# Reading a nanobody interface with an AlpA family regulator

The target is a transcriptional regulator of the AlpA family.

Target sequence: MNDIDYDKLSSMVADKVSSQIAEKLIQKTTKLTLSRPEVEVRIGFAPGSSAAREVMKDPKFPKPDAFSENGRDRWYTKDIDDYMESKRHARAKLAISAA

Starting nanobody, numbered sequentially along the chain: EVQLVESGGGVVQPGGSLRLSCAASGFTFSDEVGYWYRQAAGIERELIASIRSAEGIQMVKSVKGRFTISRDNSENTMYLQMNSLRAEDTGLYYCAKREYYGGSGYYGDGAYKVYWGQGTLVTVSS

The predicted pose of the binder on its target:
């Protein structure tokens, strides 16, 4: 069993681990930068979908200010994750206020 | 008025080193990503390096391991240390900043304006 699934690894860490070792392993397996299709998947959509495009139109959506060794624009993974985290917090805050 | 002024270019032998500087005004490098581009004769400008922070440095394969990008936020100045220079490194070197259009209708598929300096010439010849 040599295949590592990011989602499965992340879930296993959330379930079992309070240690720095698990966090360091996740960091080592997470790509520093993402291509556009990878961003689209990371925010929860199929590559090229109109739904991904609508999310990425948000003025607050991260800018593609990294690049590959071949000079192609990419996004820092941390920026995408921080953006998604901020959206989860905003939704949670709204739900609390409505309750 | 965004301004970028490159300096430090010159003539150097293959294997030599140069340090380029980019002094900026009208914006703050600590709030931005700084970029270095270069242009050889007859070729479009190419992106070669960027710095967002000490952790956010990117370089193209052709210069990785030979060039180092850094900045001094107190001087609002970006640097490019070029070591092990080769003839193919000859060209005009530009520092730049990008201004992305907010709310781009299509992912910001490179939808940004680039502010350029005047360029500084690097010549690598024996």
């Amino acid at each position: 069993m040599n295949d590592i699934d990011y989602d499965k690894l992340s879930s296993m860490v959330a379930d079992k681990v309070s240690s720095q070792i698990a966090e360091k392993l996740i960091q080592k397996t997470t790509k520093l930068t993402l291509s556009r299709p990878e961003v689209e998947v990371r925010i929860g959509f199929a590559p090229g979908s109109s739904a991904a495009r609508e999310v990425m139109k948000d003025p607050k959506f991260p800018k593609p200010d990294a690049f590959s060794e071949n000079g192609r624009d990419r996004w820092y993974t941390k920026d995408i994750d921080d953006y998604m985290e901020s959206k989860r917090h905003a939704r949670a805050k709204l739900a609390i206020s409505a309750a | 008025e965004v301004q970028l002024v490159e300096s430090g270019g010159g003539v150097v032998q293959p294997g030599g080193s140069l340090r380029l500087s980019c002094a900026a005004s009208g914006f703050t490098f600590s709030d931005e990503v700084g970029y270095w581009y270069r242009q050889a004769a007859g070729i479009e400008r190419e992106l070669i390096a960027s710095i967002r922070s000490a952790e956010g440095i990117q370089m193209v394969k052709s210069v990785k391991g030979r060039f180092t990008i850094s900045r001094d936020n107190s001087e609002n100045t970006m640097y490019l240390q070029m070591n092990s220079l080769r003839a193919e490194d000859t060209g005009l070197y530009y520092c730049a900043k990008r201004e992305y259009y907010g709310g781009s209708g299509y992912y910001g598929d490179g939808a940004y304006k680039v502010y350029w300096g005047q360029g500084t010439l690097v010549t690598v010849s024996s």

All structures and binding effects here are computed rather than measured.

## CDR3, CDR2 and the target's strands

What happens when binder Arg98, in CDR3, undergoes p.Arg98Tyr?

Prediction: the change is expected to destabilize the complex severely. Arg98 forms a salt bridge with target Asp73, whereas the mutant cannot be placed reliably on the target. Lost charge and a rigid ring are both possible causes. The starting design remains the template, the best design so far, on which each mutant is built.

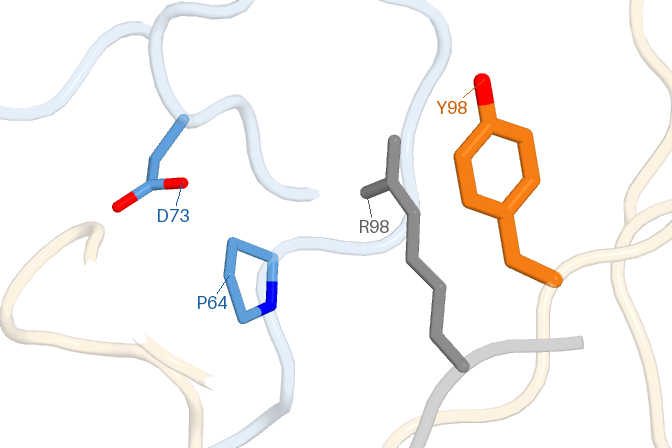
Binder change p.Arg98Tyr, with the old side chain in gray, the new one in orange, and target Pro64 and Asp73 in blue. Each close-up shows one of several predicted models, with close polar atoms joined by dashes; the discussion ignores those that don't recur across predictions.

How does CDR2 respond to p.Gln58Phe?

Prediction: computed stability is about the same, and the template stays. Binder Gln58 rests against target Ala66 and Phe67, while phenylalanine meets target Phe67, Glu69 and Gly71. Hydrogen bonds from binder Tyr35 and Gly56 disappear, perhaps cancelling the new packing.

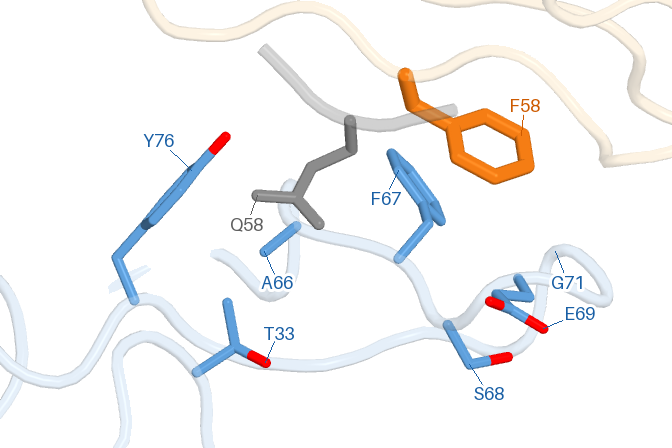
The p.Gln58Phe change beside target Ala66, Phe67, Glu69 and Gly71.

What does a negative charge in CDR3, p.Ser104Glu, do?

Prediction: the change is computed to be neutral and is not kept. Binder Ser104 has no steady partner, and glutamate only grazes target Lys57, probably too loosely for the opposite charges to matter.

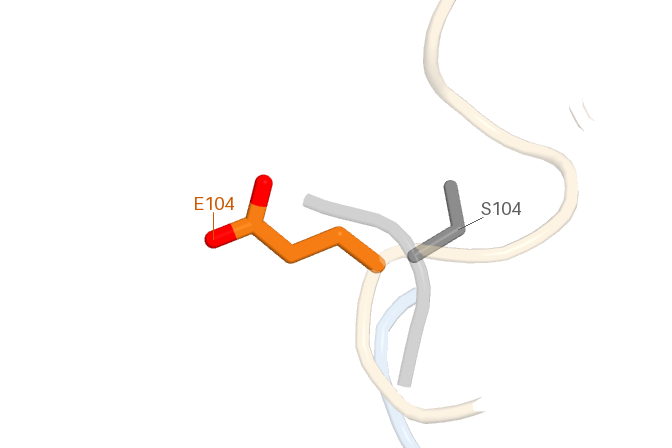
The p.Ser104Glu change, with no target residue near enough to draw.

And what of a histidine in this loop, p.Arg98His?

Prediction: the mutant is expected to bind about as well as the template, which keeps Arg98. The salt bridge to target Asp73 goes, but binder Asp109 now meets target Arg72 and Asp73, which may compensate. Lost charge alone therefore seems unlikely to explain the tyrosine result.

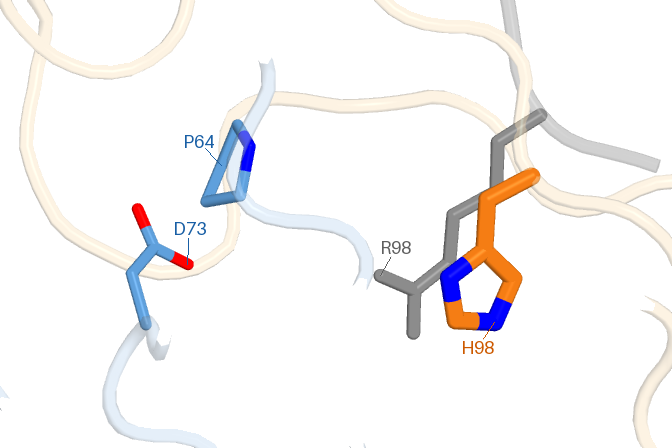
The p.Arg98His change with target Pro64 and Asp73.

How does a neutral amide, p.Ser104Asn, fare?

Prediction: expected binding is essentially unchanged, so serine stays. Asparagine merely brushes target Lys57 and Pro59, suggesting that this position lies at the rim of the interface.

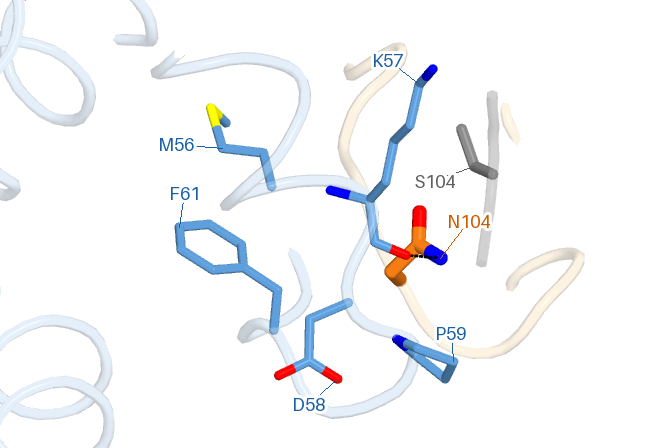
The p.Ser104Asn change near target Lys57 and Pro59, with the old binder overlaid on the new pose.

What follows from p.Ser50Val in CDR2?

Prediction: a weaker binder is expected, and the change is dropped. Binder Ser50 lies against target Phe67. Valine might seem a natural partner for that ring, yet the mutant has no dependable modelled position. Its branched side chain may need more room than is available.

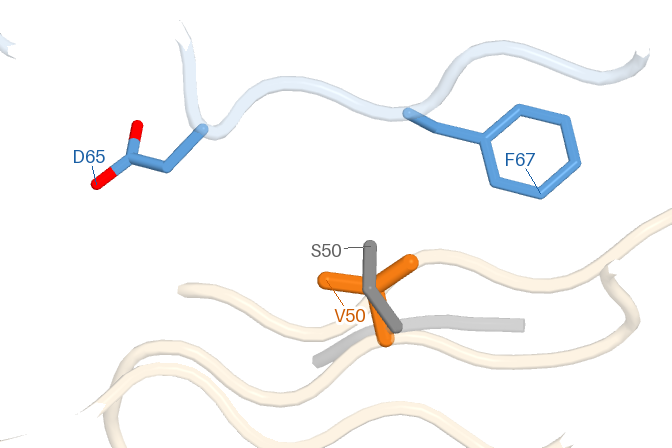
The p.Ser50Val change beside target Asp65 and Phe67.

What about an aliphatic side chain further along CDR2, p.Gln58Leu?

Prediction: the change is predicted to stabilize the complex, and this mutant becomes the template. Leucine retains the contacts with target Ala66 and Phe67 and adds target Thr33 and Tyr76. A nonpolar side chain of moderate size plausibly fits this largely hydrophobic patch well.

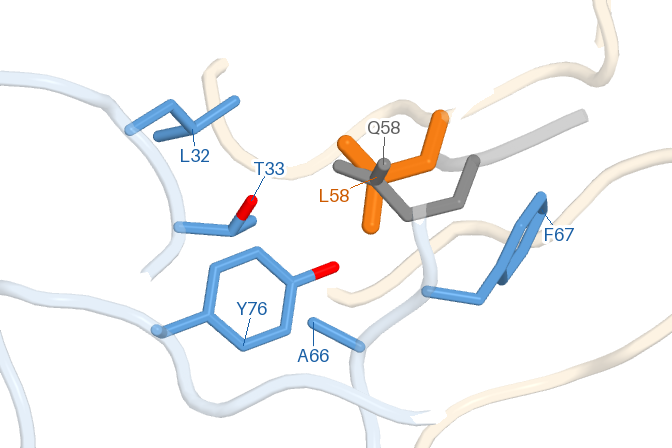
The p.Gln58Leu change among target Thr33, Ala66, Phe67 and Tyr76.

## The loops around target Asp65 and Phe67

What if all three loops change together, in p.Val33Thr/p.Leu58Gln/p.Gly110Tyr?

Prediction: the combination is computed to be favorable and becomes the template. In CDR1, Thr33 keeps valine's contact with target Asp65 and adds a hydrogen bond, a sensible pairing of hydroxyl and carboxylate. The restored binder Gln58 gives up target Thr33 but hydrogen-bonds to target Tyr76. In CDR3, Tyr110 reaches target Lys63 and Pro64, where glycine had no lasting contact. No single change can claim the gain.

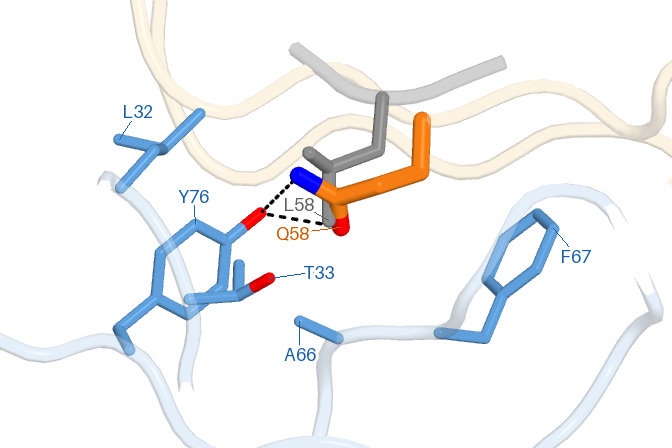
The p.Leu58Gln change among target Thr33, Ala66, Phe67 and Tyr76.

How do two rings and an acid, p.Glu55Trp/p.Gln58Tyr/p.Ser104Asp, affect the complex?

Prediction: this mutant is expected to be a much weaker binder and is set aside. Binder Glu55 hardly reached target Leu32, and tryptophan now leans on target Tyr76 and Lys78. Binder Tyr58, however, retains only target Phe67, and binder Asp104 just skims target Lys57. The nanobody shifts, and its Ser50 and Val60 lose their hold on that phenylalanine, which may outweigh the new contacts.

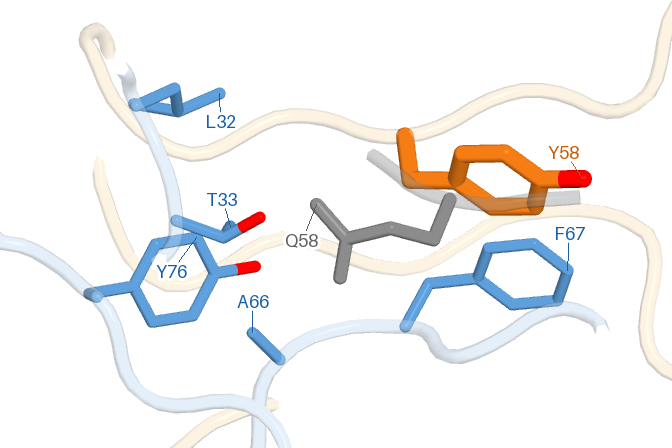
The p.Gln58Tyr change with target Ala66, Phe67 and Tyr76.

What comes of swapping a CDR3 ring for an acid, p.Tyr110Asp?

Prediction: computed stability hardly moves, and Tyr110 stays. Aspartate loses the contacts with target Lys63 and Pro64, so that packing appears dispensable in this template.

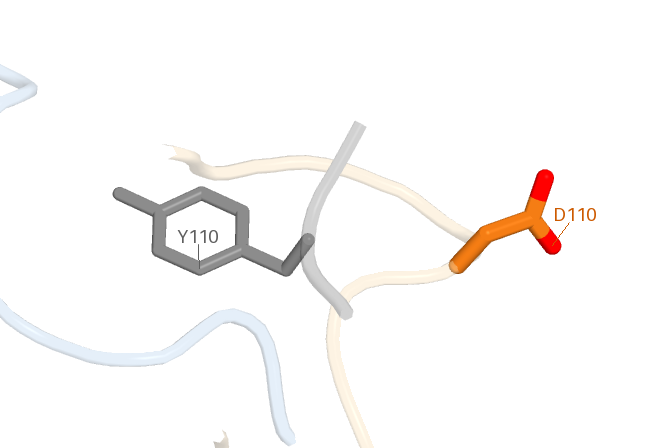
The p.Tyr110Asp change, with the old binder overlaid on the new pose and no target residue within drawing range.

Where does p.Arg52Ser/p.Arg98His/p.Tyr106Asn lead?

Prediction: the trio is computed to be highly unfavorable and is discarded. In the template, binder Arg52 forms salt bridges with target Asp65 and Asp79, binder Arg98 pairs with target Asp73, and binder Tyr106 touches target Arg53. No trustworthy arrangement emerges for the mutant. Since His98 was tolerated earlier, losing Arg52 is a reasonable suspect, though that change is not tested alone.

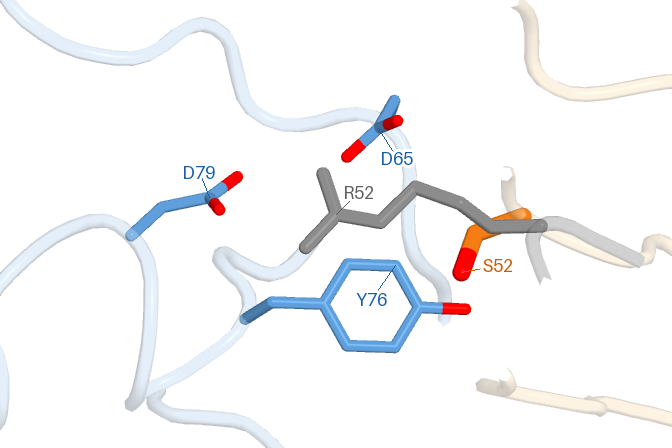
The p.Arg52Ser change by target Asp65, Tyr76 and Asp79, with the mutant overlaid on the earlier pose.

## CDR2 and the surface around target Tyr76

What is the effect of a positive charge, p.Gln58Arg?

Prediction: arginine is expected to destabilize the complex greatly, so glutamine stays. Binder Gln58 fits against target Ala66, Phe67 and Tyr76, hydrogen-bonding to the last. The mutant's placement is uncertain, but a long, charged side chain probably suits this patch poorly.

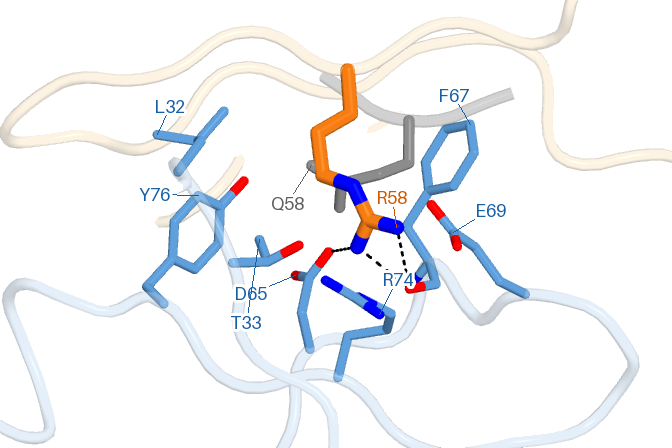
The p.Gln58Arg change near target Phe67, Glu69, Arg74 and Tyr76.

What happens when a CDR2 glycine acquires a ring, in p.Gly56Phe?

Prediction: a stronger binder is expected, and it becomes the template. Binder Gly56 offered a backbone hydrogen bond to target Tyr76. Phenylalanine instead lies against target Tyr76 and Lys78, plausibly covering the aromatic ring and the lysine's hydrocarbon stem. Binder Gln58 also gains a hydrogen bond to the backbone of target Phe67, although binder Lys64 loses its salt bridge with target Glu69.

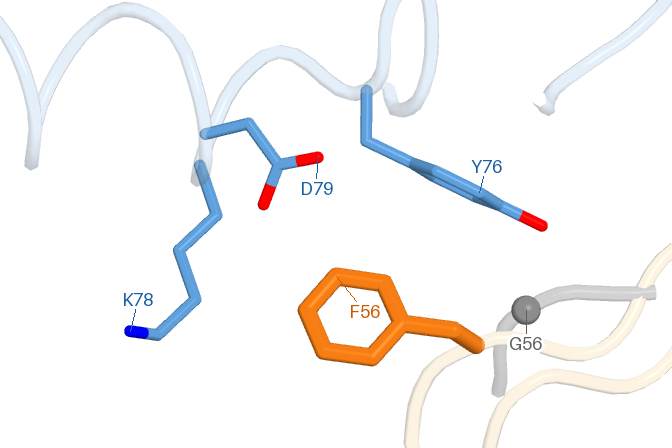
The p.Gly56Phe change beside target Tyr76, Lys78 and Asp79.

How does a different kind of ring, p.Phe56Pro, compare?

Prediction: the change is computed to be unfavorable, and Phe56 is retained. Proline touches target Leu32 in place of target Tyr76 and Lys78. It probably lacks the reach to cover that pair, and it may also constrain the loop.

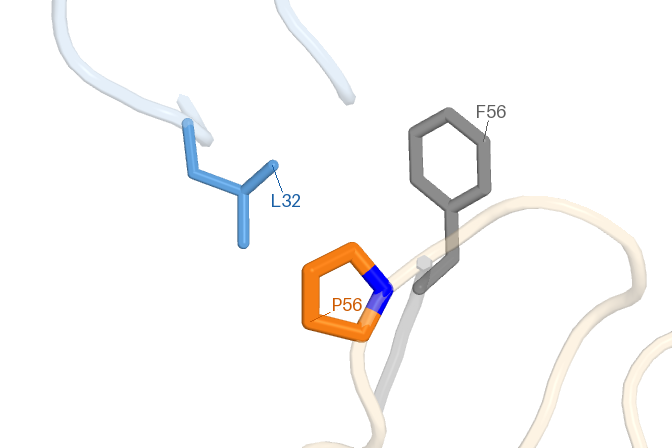
The p.Phe56Pro change with target Leu32, the old binder overlaid on the new pose.

What does the largest side chain do, in p.Gln58Trp?

Prediction: much weaker binding is expected, and the template stands. Tryptophan hydrogen-bonds to the target backbone at Phe67 and Ser68 but abandons target Ala66 and Tyr76. The nanobody moves, and its Tyr35 loses a hydrogen bond to the backbone of target Asp65. The ring seems to fit only at its neighbors' expense.

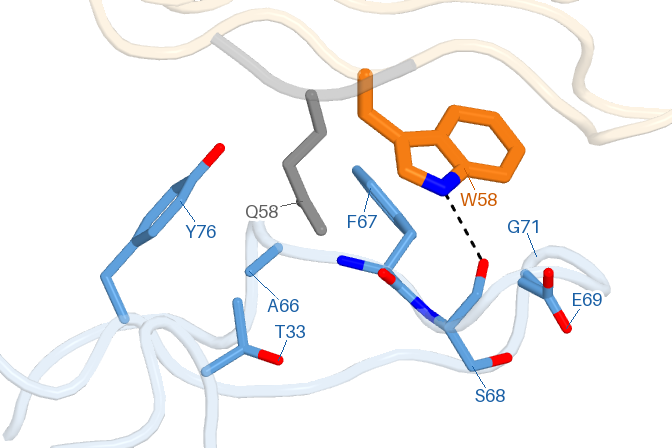
The p.Gln58Trp change among target Ala66, Phe67, Ser68, Gly71 and Tyr76.

## Across the CDR2 and CDR3 contacts

What should we expect of p.Phe56Pro/p.Gln58Arg/p.Tyr106Asp?

Prediction: these changes are computed to destabilize the complex sharply, and none is kept. They replace the binder's contacts around target Tyr76, along with the tyrosine that now rests on target Lys57, and leave no credible binding geometry. The first two were each unfavorable alone, so the part played by binder Asp106 is unknown.

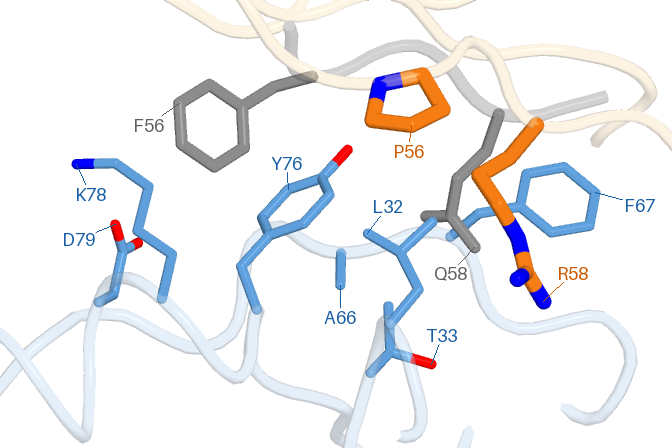
The p.Phe56Pro/p.Gln58Arg changes near target Ala66, Phe67, Tyr76 and Lys78.

And how does p.Arg52Tyr/p.Tyr100Glu/p.Tyr106Leu fare?

Prediction: the mutant is expected to be a far weaker binder and is not adopted. Tyrosine cannot reproduce the salt bridges of binder Arg52. Also replaced are binder Tyr100, which touches target Lys63 and hydrogen-bonds to the backbone of target Pro64, and the binder ring beside target Lys57. With no reliable model of this complex, the blame cannot be divided.

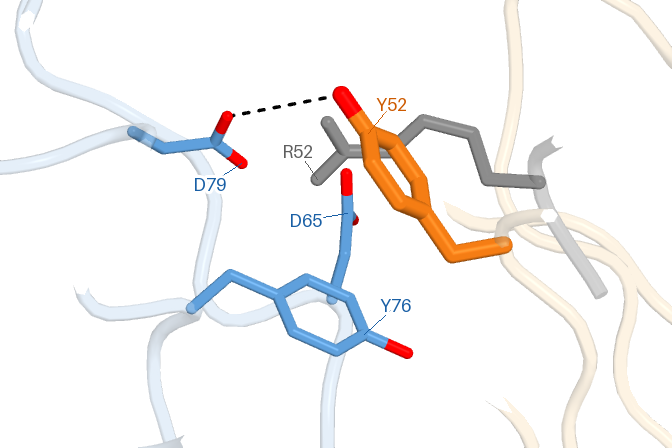
The p.Arg52Tyr change with target Asp65, Tyr76 and Asp79.

What does p.Gln58Phe do in the present template?

Prediction: here it is computed to be strongly unfavorable, so Gln58 remains. The ring again meets target Phe67, Glu69 and Gly71, but now the nanobody shifts and its Phe56 loses target Lys78. A change that was neutral earlier may cost more once there are further contacts to disturb.

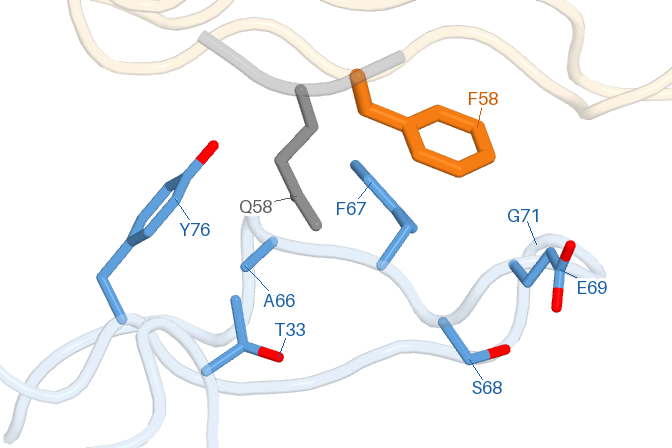
The p.Gln58Phe change among target Phe67, Glu69, Gly71 and Tyr76.

What results from p.Tyr107Ile in CDR3?

Prediction: expected binding is about level, and the template is unchanged. Binder Tyr107 hydrogen-bonds to target Arg53 and, through its backbone, to target Arg36, while isoleucine makes no persistent contact. The contacts do not explain why this loss is tolerated.

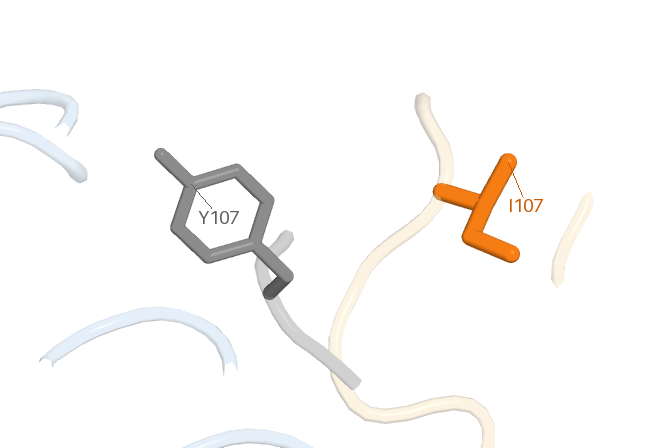
The p.Tyr107Ile change, with the old binder overlaid on the new pose and no target residue close enough to show.

## The whole interface

The best design carries p.Val33Thr/p.Gly56Phe/p.Gly110Tyr relative to the start. It is expected to be a much stronger binder, and its interface is modelled with confidence.

Final sequence: EVQLVESGGGVVQPGGSLRLSCAASGFTFSDETGYWYRQAAGIERELIASIRSAEFIQMVKSVKGRFTISRDNSENTMYLQMNSLRAEDTGLYYCAKREYYGGSGYYGDYAYKVYWGQGTLVTVSS

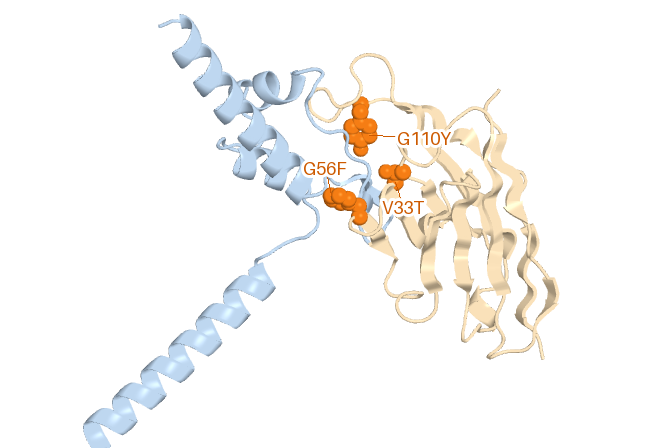
The whole final complex, with the target in pale blue, the binder in pale orange and side chains that differ from the start as orange spheres.

So what does this target want? The predictions favor a binder that surrounds target Phe67 with Leu47, a small Ser50, Gln58 and Val60, and lays an aromatic residue at position 56 over target Tyr76 and Lys78. Binder position 58 does best with a medium-sized, uncharged side chain, glutamine or leucine.

The favored design also answers the target's acids. Binder Thr33 and Arg52 engage target Asp65, with the arginine also reaching target Asp79, while binder Arg98, Tyr110 and Tyr112 meet target Asp73. Binder Tyr35 and Tyr100 hydrogen-bond to the target backbone. Binder positions 104, 107 and 110 tolerate the single changes tried, and position 98 accepts histidine in the starting design.

The predictions argue against arginine or aromatic rings at binder position 58, valine at 50, proline at 56, tyrosine at 98, and removing Arg52 together with CDR3 contacts.